Target, the Saccharomyces cerevisiae protein EGO2: MEAEKQSDIKGTIAFDTHGNVIESTGVGSQRIEDIGDLSKVTLDAEGFAQVQGDSLLVHLYKRNDITLAVYTSAQ

Starting binder, a nanobody: QLQLVESGGGLVQAGGSLRLSCTASGSSNLMGWFRQGPGKEREFVAYIFVATGATYYADSVKGRFTISRDNAKNTLYLQMNSLKSEDTAVYYCAAVRLPNNELEEVWGKGTRVTVSS

Backbone model:
Amino acid sequence: MEAEKQSDIKGTIAFDTHGNVIESTGVGSQRIEDIGDLSKVTLDAEGFAQVQGDSLLVHLYKRNDITLAVYTSAQ
Amino acid sequence: QLQLVESGGGLVQAGGSLRLSCTASGSSNLMGWFRQGPGKEREFVAYIFVATGATYYADSVKGRFTISRDNAKNTLYLQMNSLKSEDTAVYYCAAVRLPNNELEEVWGKGTRVTVSS
Repeated sequence: MEAEKQSDIKGTIAFDTHGNVIESTGVGSQRIEDIGDLSKVTLDAEGFAQVQGDSLLVHLYKRNDITLAVYTSAQ
Repeated sequence: QLQLVESGGGLVQAGGSLRLSCTASGSSNLMGWFRQGPGKEREFVAYIFVATGATYYADSVKGRFTISRDNAKNTLYLQMNSLKSEDTAVYYCAAVRLPNNELEEVWGKGTRVTVSS
């Protein structure tokens, strides 16, 4: 059985459709202003998307009007 | 592979209480409960964010249901109080995690709750 590779999570933001923060961790707590742009990202049929920044990759998950943004290093 | 196994469903009278459990075989970033009533689409019940313990509830269950988690046992709970016939559903445990830098949503097989009047 091959072990899963652990992702290098730098931080998270979870927010609702009104932009209210439900939780934030790590670098997510310094990036609350990203919510505006992240709320506009087009998601696939499963509610997933990725947004590539210069130093960070943002993994988006949205279901039932809650968006979870998970920040990992770009590499 | 993450596995989720629900238990604790059953028949309960309106106004009663029931506690559901979901045992996870591994870690996740977000866990939650969903439900599907007869002839309805699956609907959100509650989330718990594993890192902080923050919770979020559907309006229809606020004040009646409590989501919680025992980190040592990798076990998610749903305490359901003041049950109504509208709460009759199959309840599903769900988890979201990021293996290999790819988001994954995992679902349990469900446990049935029937609320009689």

The site consists mostly of target strands, with nearby loops. In the starting model, binder L30, V96, L98 and L103 cover a largely nonpolar surface that includes target I9, F48, H59, Y61 and L68. Binder F49, T52 and Y56 gather around target I22 and E23, while binder E105 forms a salt bridge with target R63. Numbering is sequential along each chain and follows no antibody scheme. All structures and outcomes here are computed estimates that await experimental testing.

## Round 1

Changing A to N at position 54 leaves the prediction about level, and the starting design remains the running best. Alanine only grazes target I22 and E23, whereas the asparagine amide hydrogen-bonds to E23. Binder L30 and F49 both lose contact with target L68, which may offset the new bond.

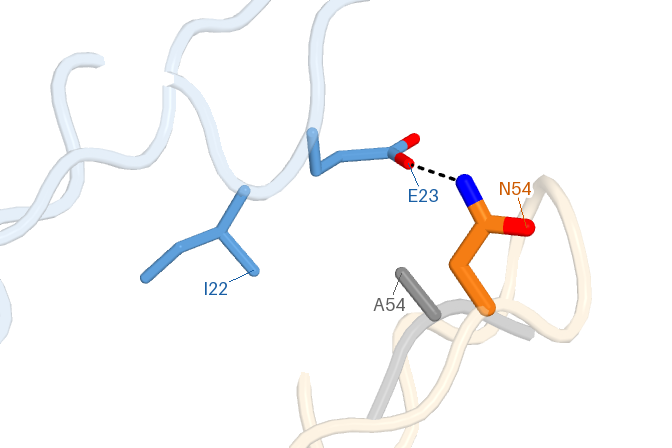
A to N at position 54 near target I22 and E23, with the old side chain gray, the new one orange and target residues blue. Dashes in these pictures mark polar contacts in a single prediction; the description keeps to bonds found in a majority of the models.

## Round 2

With L to M at position 98, the design roughly ties the running best and is not kept. Methionine retains the contacts with target S7 and H59, and exchanges I9 for V70 and T72. A flexible hydrophobic side chain of similar size seems to serve about as well as leucine.

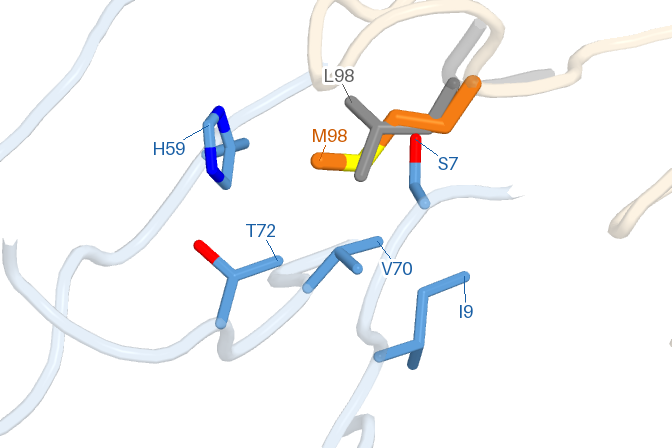
L to M at position 98 among target S7, I9, H59, V70 and T72.

## Round 3

The mutation Y to F at position 47 comes out far behind in the prediction. Tyrosine rests against target I66, but the variant has no reliable placement on the target. Only a hydroxyl is removed, and the original packing contact does not explain so large an effect.

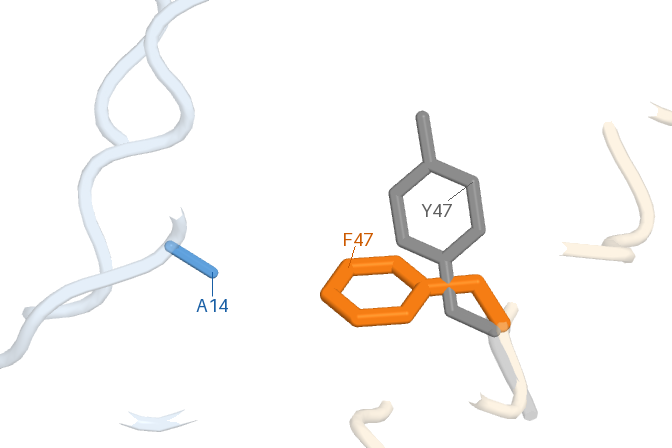
Y to F at position 47 near target A14, with the old binder overlaid on the new pose.

## Round 4

Replacing T with H at position 52 puts the design far behind the running best. Threonine both touches and hydrogen-bonds to target E23; with histidine, the model cannot settle on a binding arrangement. The larger, rigid ring may be unable to offer a hydrogen bond from the same place.

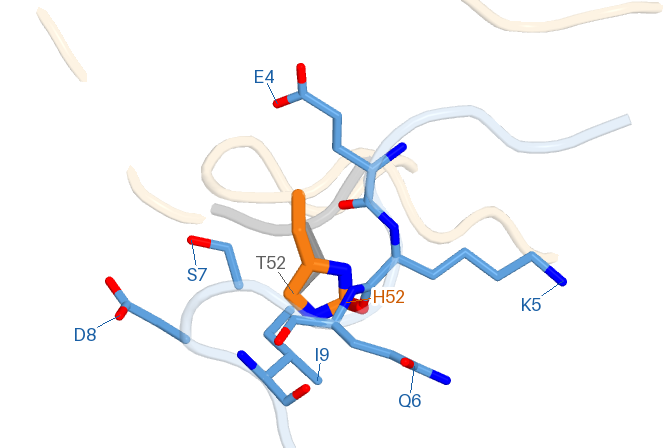
T to H at position 52 with target residues E4 through I9, the old binder overlaid on the new pose.

## Round 5

This round combines F to N at position 49, A to T at position 51 and N to D at position 100, and falls far behind in the prediction. Beforehand, binder F49 covers target A14, I22, E23 and L68, A51 skims target T25, and N100 hydrogen-bonds to target K5. The variant's placement is uncertain. Losing the aromatic ring or adding an acid near target E4 could each hurt, but neither is tested alone.

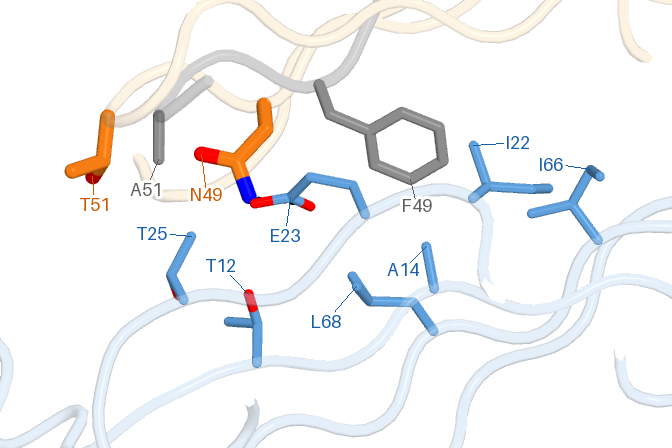
F to N at position 49 and A to T at position 51, with target residues including A14, I22, E23, T25 and L68.

## Round 6

Together, Y to M at position 56, L to Y at position 98 and L to I at position 103 come out far behind. In the running best, Y56 lies against target I22 and I66, L98 against target S7, I9 and H59, and L103 against target F48 and H59 through Y61. Reshaping all three leaves no dependable pose, and their separate effects are unknown.

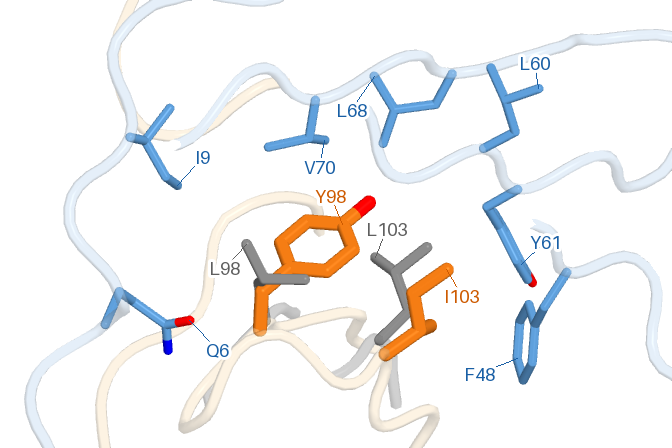
L to Y at position 98 and L to I at position 103, with target residues including I9, F48, Y61 and V70.

## Round 7

The mutation T to P at position 55 makes little difference to the prediction and is set aside. Threonine only brushes target I22, and proline has no lasting target contact. Binder T52 loses its hydrogen bond to target E23, while binder F49 and L98 gain packing, so the indirect effects may cancel.

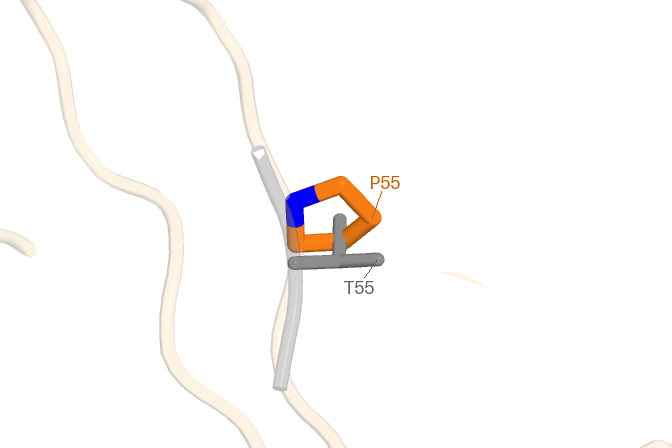
T to P at position 55, with no target residue close enough to draw.

## Round 8

On its own, L to Y at position 103 comes out far behind the running best. Leucine sits among target F48, H59, L60 and Y61, whereas the tyrosine variant cannot be placed with confidence. This patch plausibly accommodates a compact aliphatic group more easily than a long ring with a polar tip.

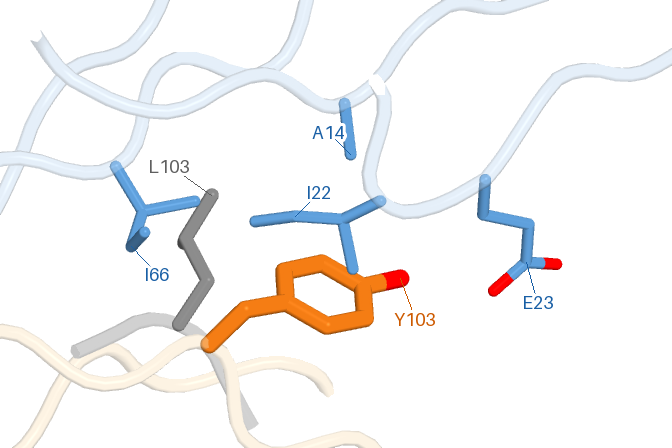
L to Y at position 103 with target A14, I22, E23 and I66, the old binder overlaid on the new pose.

## Round 9

The combination of V to T at position 50, A to G at position 51 and E to Q at position 102 comes out ahead in the prediction and becomes the running best. Positions 50 and 102 make no persistent target contact before or after, and G51 only skims target E23 and T25. Nearby, binder T52 gains a backbone hydrogen bond to target E23, and binder A54 replaces Y56 against target I22. Glycine may let the loop settle differently, though no single mutation can be credited.

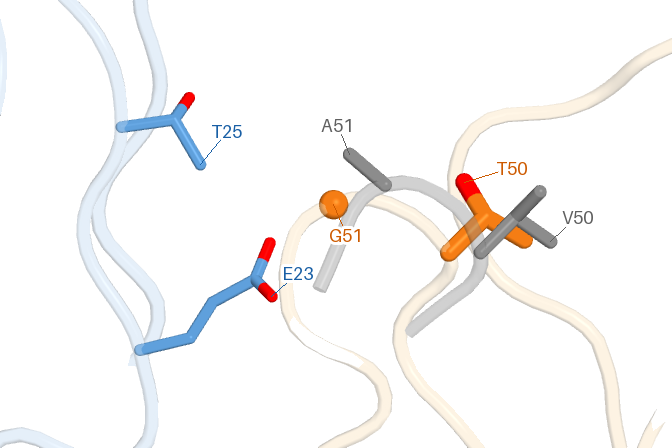
A to G at position 51 and V to T at position 50, near target E23 and T25.

## Round 10

Changing L to N at position 98 leaves the design behind the new running best. Leucine here contacts target S7, I9, H59 and V70, and asparagine keeps only H59. Given that methionine is tolerated, the likely problem is a short polar amide facing a surface suited to hydrophobic packing.

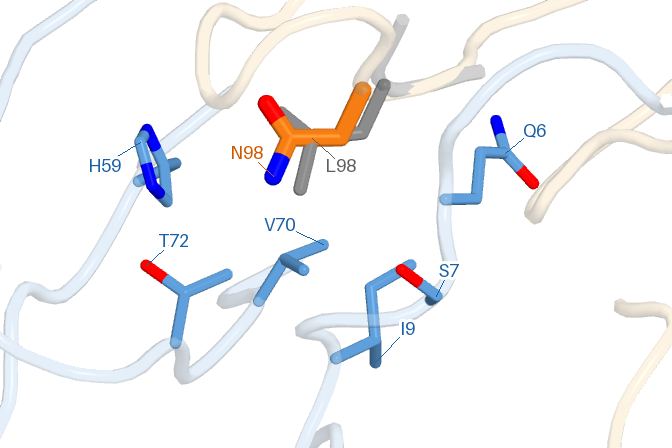
L to N at position 98, with target residues including S7, I9, H59 and V70.

## Round 11

With N to I at position 29, the design comes out ahead and is carried forward. Asparagine scarcely reaches target I9 and L68, while isoleucine packs against both and against V70. Covering these three aliphatic side chains with another probably explains the gain, which comes despite the loss of binder T52's backbone bond to target E23.

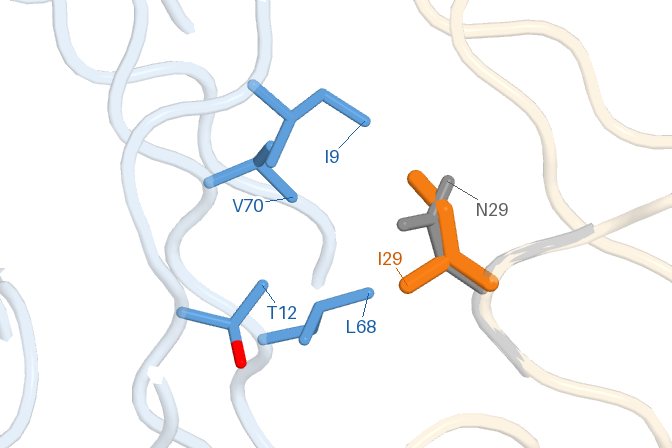
N to I at position 29 among target I9, T12, L68 and V70.

## Round 12

The mutation T to Q at position 52 edges slightly ahead in the prediction and is kept. Q52 stays against target E23, bonds to it through the backbone and also hydrogen-bonds to the backbone of target S24. Binder G51 and G53 add backbone bonds to E23. A flexible amide seems to fit where histidine does not, although lost packing by binder Y47 and Y56 may limit the benefit.

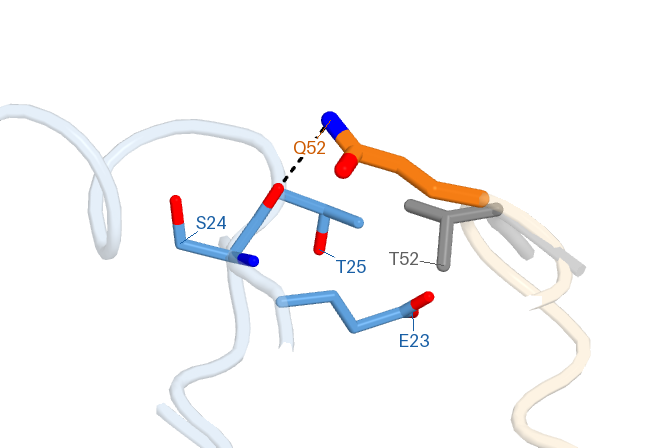
T to Q at position 52 beside target E23, S24 and T25.

## Round 13

Changing P to A at position 99 comes out ahead, giving a new running best. Proline touches target E4, but alanine has no stable partner, and neighboring binder residues lose backbone bonds to target K5 and S7. Binder L103 gains contact with target V70. Removing the proline ring may relax the loop, but the contacts alone do not account for the improvement.

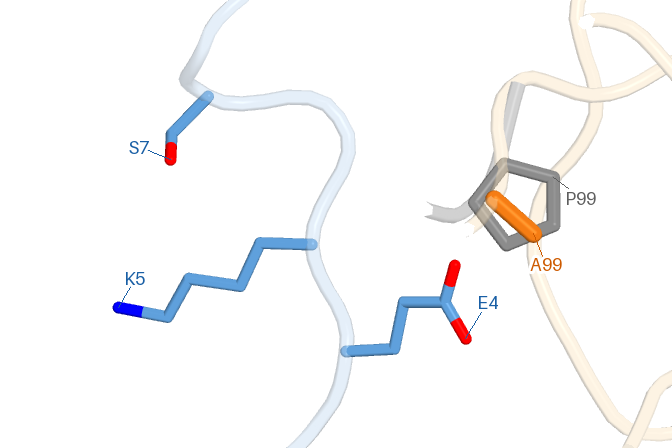
P to A at position 99 near target E4, K5 and S7.

## Round 14

A design carrying G to S at position 51, Q to N at position 52 and V to L at position 96 trails the running best. L96 adds target F48 to its contact with Y61, and S51 hydrogen-bonds to target E23. However, the shorter N52 hardly reaches E23, binder G53 loses its backbone bond there, and binder I29 and L30 lose target L68 and Y61, respectively. These losses may outweigh the gains, but cannot be assigned to one mutation.

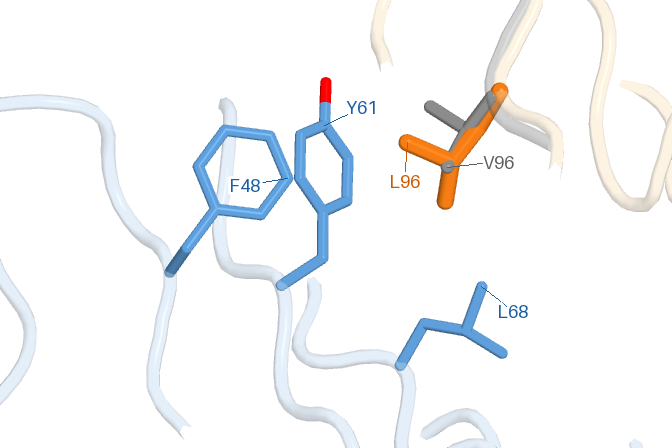
V to L at position 96 with target F48, Y61 and L68.

## Round 15

Making I to S at position 29, N to K at position 100 and Q to H at position 102 gives a near tie, so the running best stands. Serine gives up close packing against target I9, L68 and V70. K100, replacing an asparagine that only grazes target E4, touches target A3 and makes a backbone bond to S7. Position 102 stays marginal. Gains at position 100 may compensate for losses at position 29.

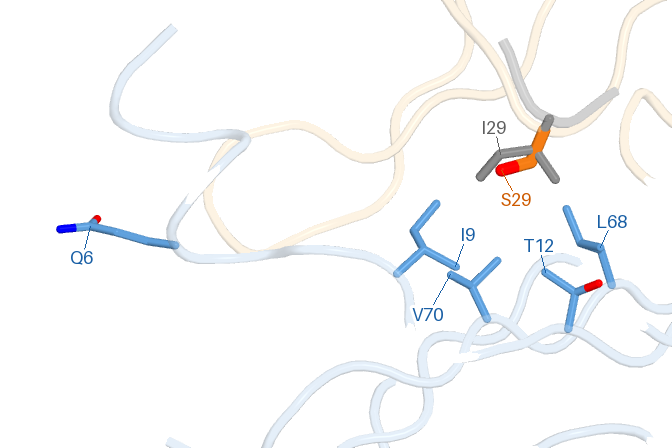
I to S at position 29, with target residues including I9, L68 and V70.

## Round 16

The mutation E to K at position 105 comes out about even and is not adopted. Glutamate packs against and hydrogen-bonds to target Y61, and forms a salt bridge with target R63. Lysine loses these contacts and puts a positive charge near R63. The contacts do not explain the tie, which suggests that the salt bridge contributes little overall.

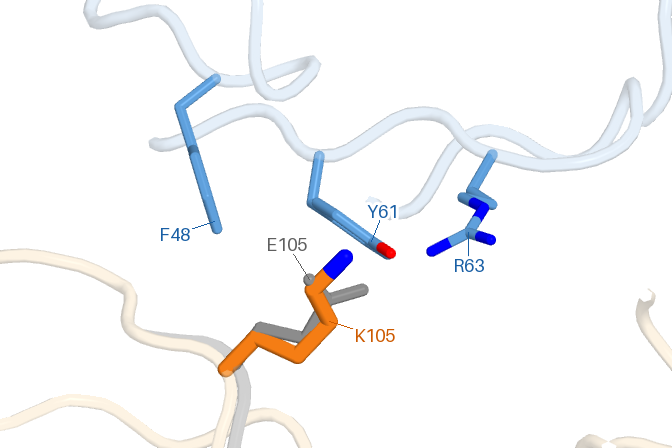
E to K at position 105 near target F48, Y61 and R63.

## Round 17

Combining G to R at position 51, L to T at position 98 and L to V at position 103 lands far behind in the prediction. R51 reaches target I9 and T25, but backbone bonds from binder positions 51 to 53 to target E23 disappear. T98 loses target H59, and binder L30 loses target Y61, while V103 keeps leucine's partners and adds Y61. Disruption around E23 is a plausible cause, though it is not isolated.

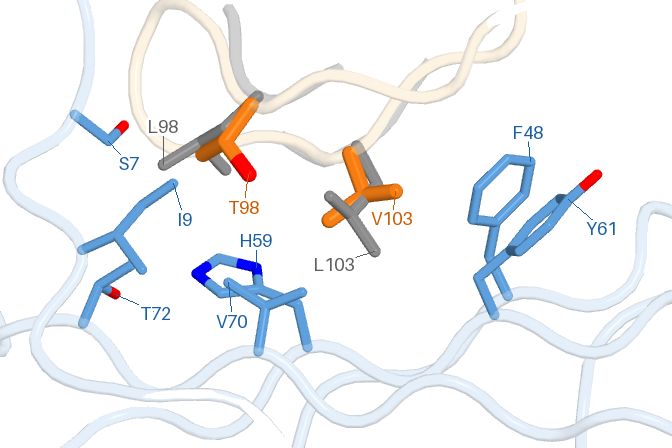
L to V at position 103 and L to T at position 98, with target residues including I9, F48, H59, Y61 and V70.

## Round 18

With E to W at position 105, the design comes out far behind. Tryptophan keeps the packing and a hydrogen bond with target Y61, and lies against R63 without a salt bridge. Binder L30 and V96 both lose contact with Y61. Since lysine is tolerated, displacement of these neighbors by the bulky ring is a likelier cause than the lost charge.

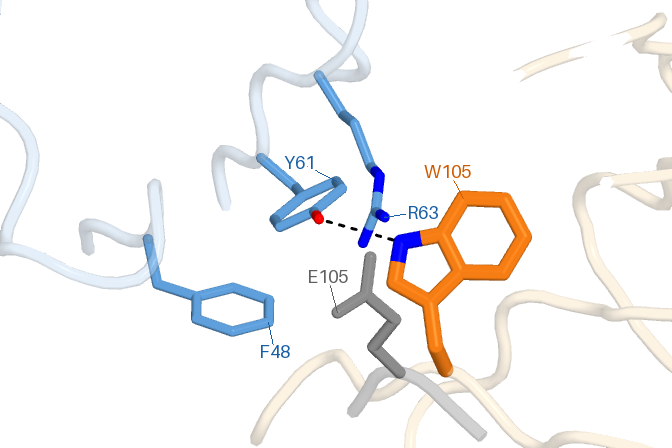
E to W at position 105 near target F48, Y61 and R63.

## Round 19

Changing A to F at position 54 falls far behind the running best. Both residues touch target I22 and E23 and make a backbone bond to E23, so the local contacts offer no explanation. Farther away, binder L30 loses target Y61. Asparagine is tolerated here in the starting design, so the much larger ring may shift how the binder sits.

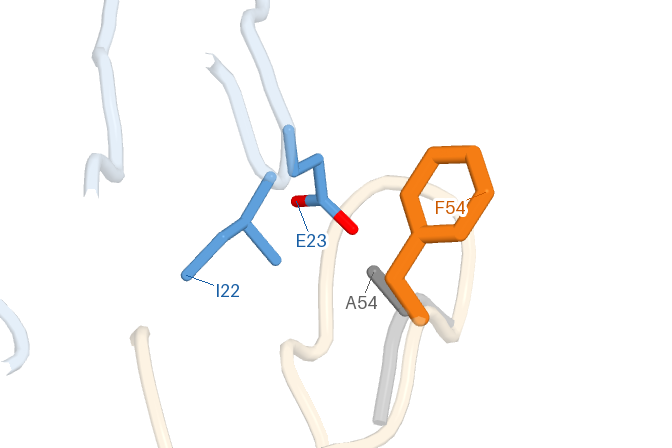
A to F at position 54 beside target I22 and E23.

## Overall best design

The overall best is the design from round 13: QLQLVESGGGLVQAGGSLRLSCTASGSSILMGWFRQGPGKEREFVAYIFTGQGATYYADSVKGRFTISRDNAKNTLYLQMNSLKSEDTAVYYCAAVRLANNQLEEVWGKGTRVTVSS

It comes out far ahead of the start in the prediction, with a confidently modelled interface. It carries N to I at position 29, V to T at position 50, A to G at position 51, T to Q at position 52, P to A at position 99 and E to Q at position 102.

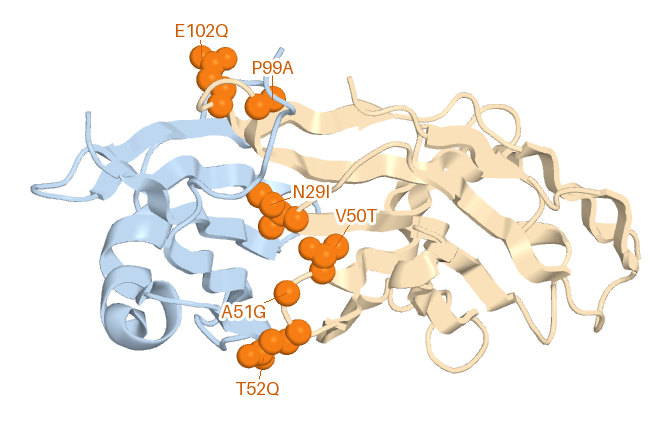
The final complex, with the target pale blue, the binder pale orange and side chains that differ from the start as orange spheres.

The predictions favor medium-sized hydrophobic side chains over target I9, F48, H59, L68 and V70: isoleucine at binder position 29, leucine or methionine at 98, and leucine at 103. Serine at 29 breaks even when accompanied by two other mutations. Binder L30 and V96 cover target Y61, and loss of the L30 contact recurs in several designs that fall behind.

Around target I22 to S24, the predictions favor a compact binder loop whose backbone hydrogen-bonds to E23, with glycines at 51 and 53, glutamine slightly preferred to threonine at 52, and a small residue at 54. The best design also keeps aromatic F49 against the target and Y47 bonded to target N64. Alanine is preferred to proline at binder position 99, while the sign of the charge at 105 appears to matter little.

The predictions disfavor introducing rings at binder positions 52, 54, 103 and 105, placing a short polar side chain at 98, or removing the hydroxyl of Y47.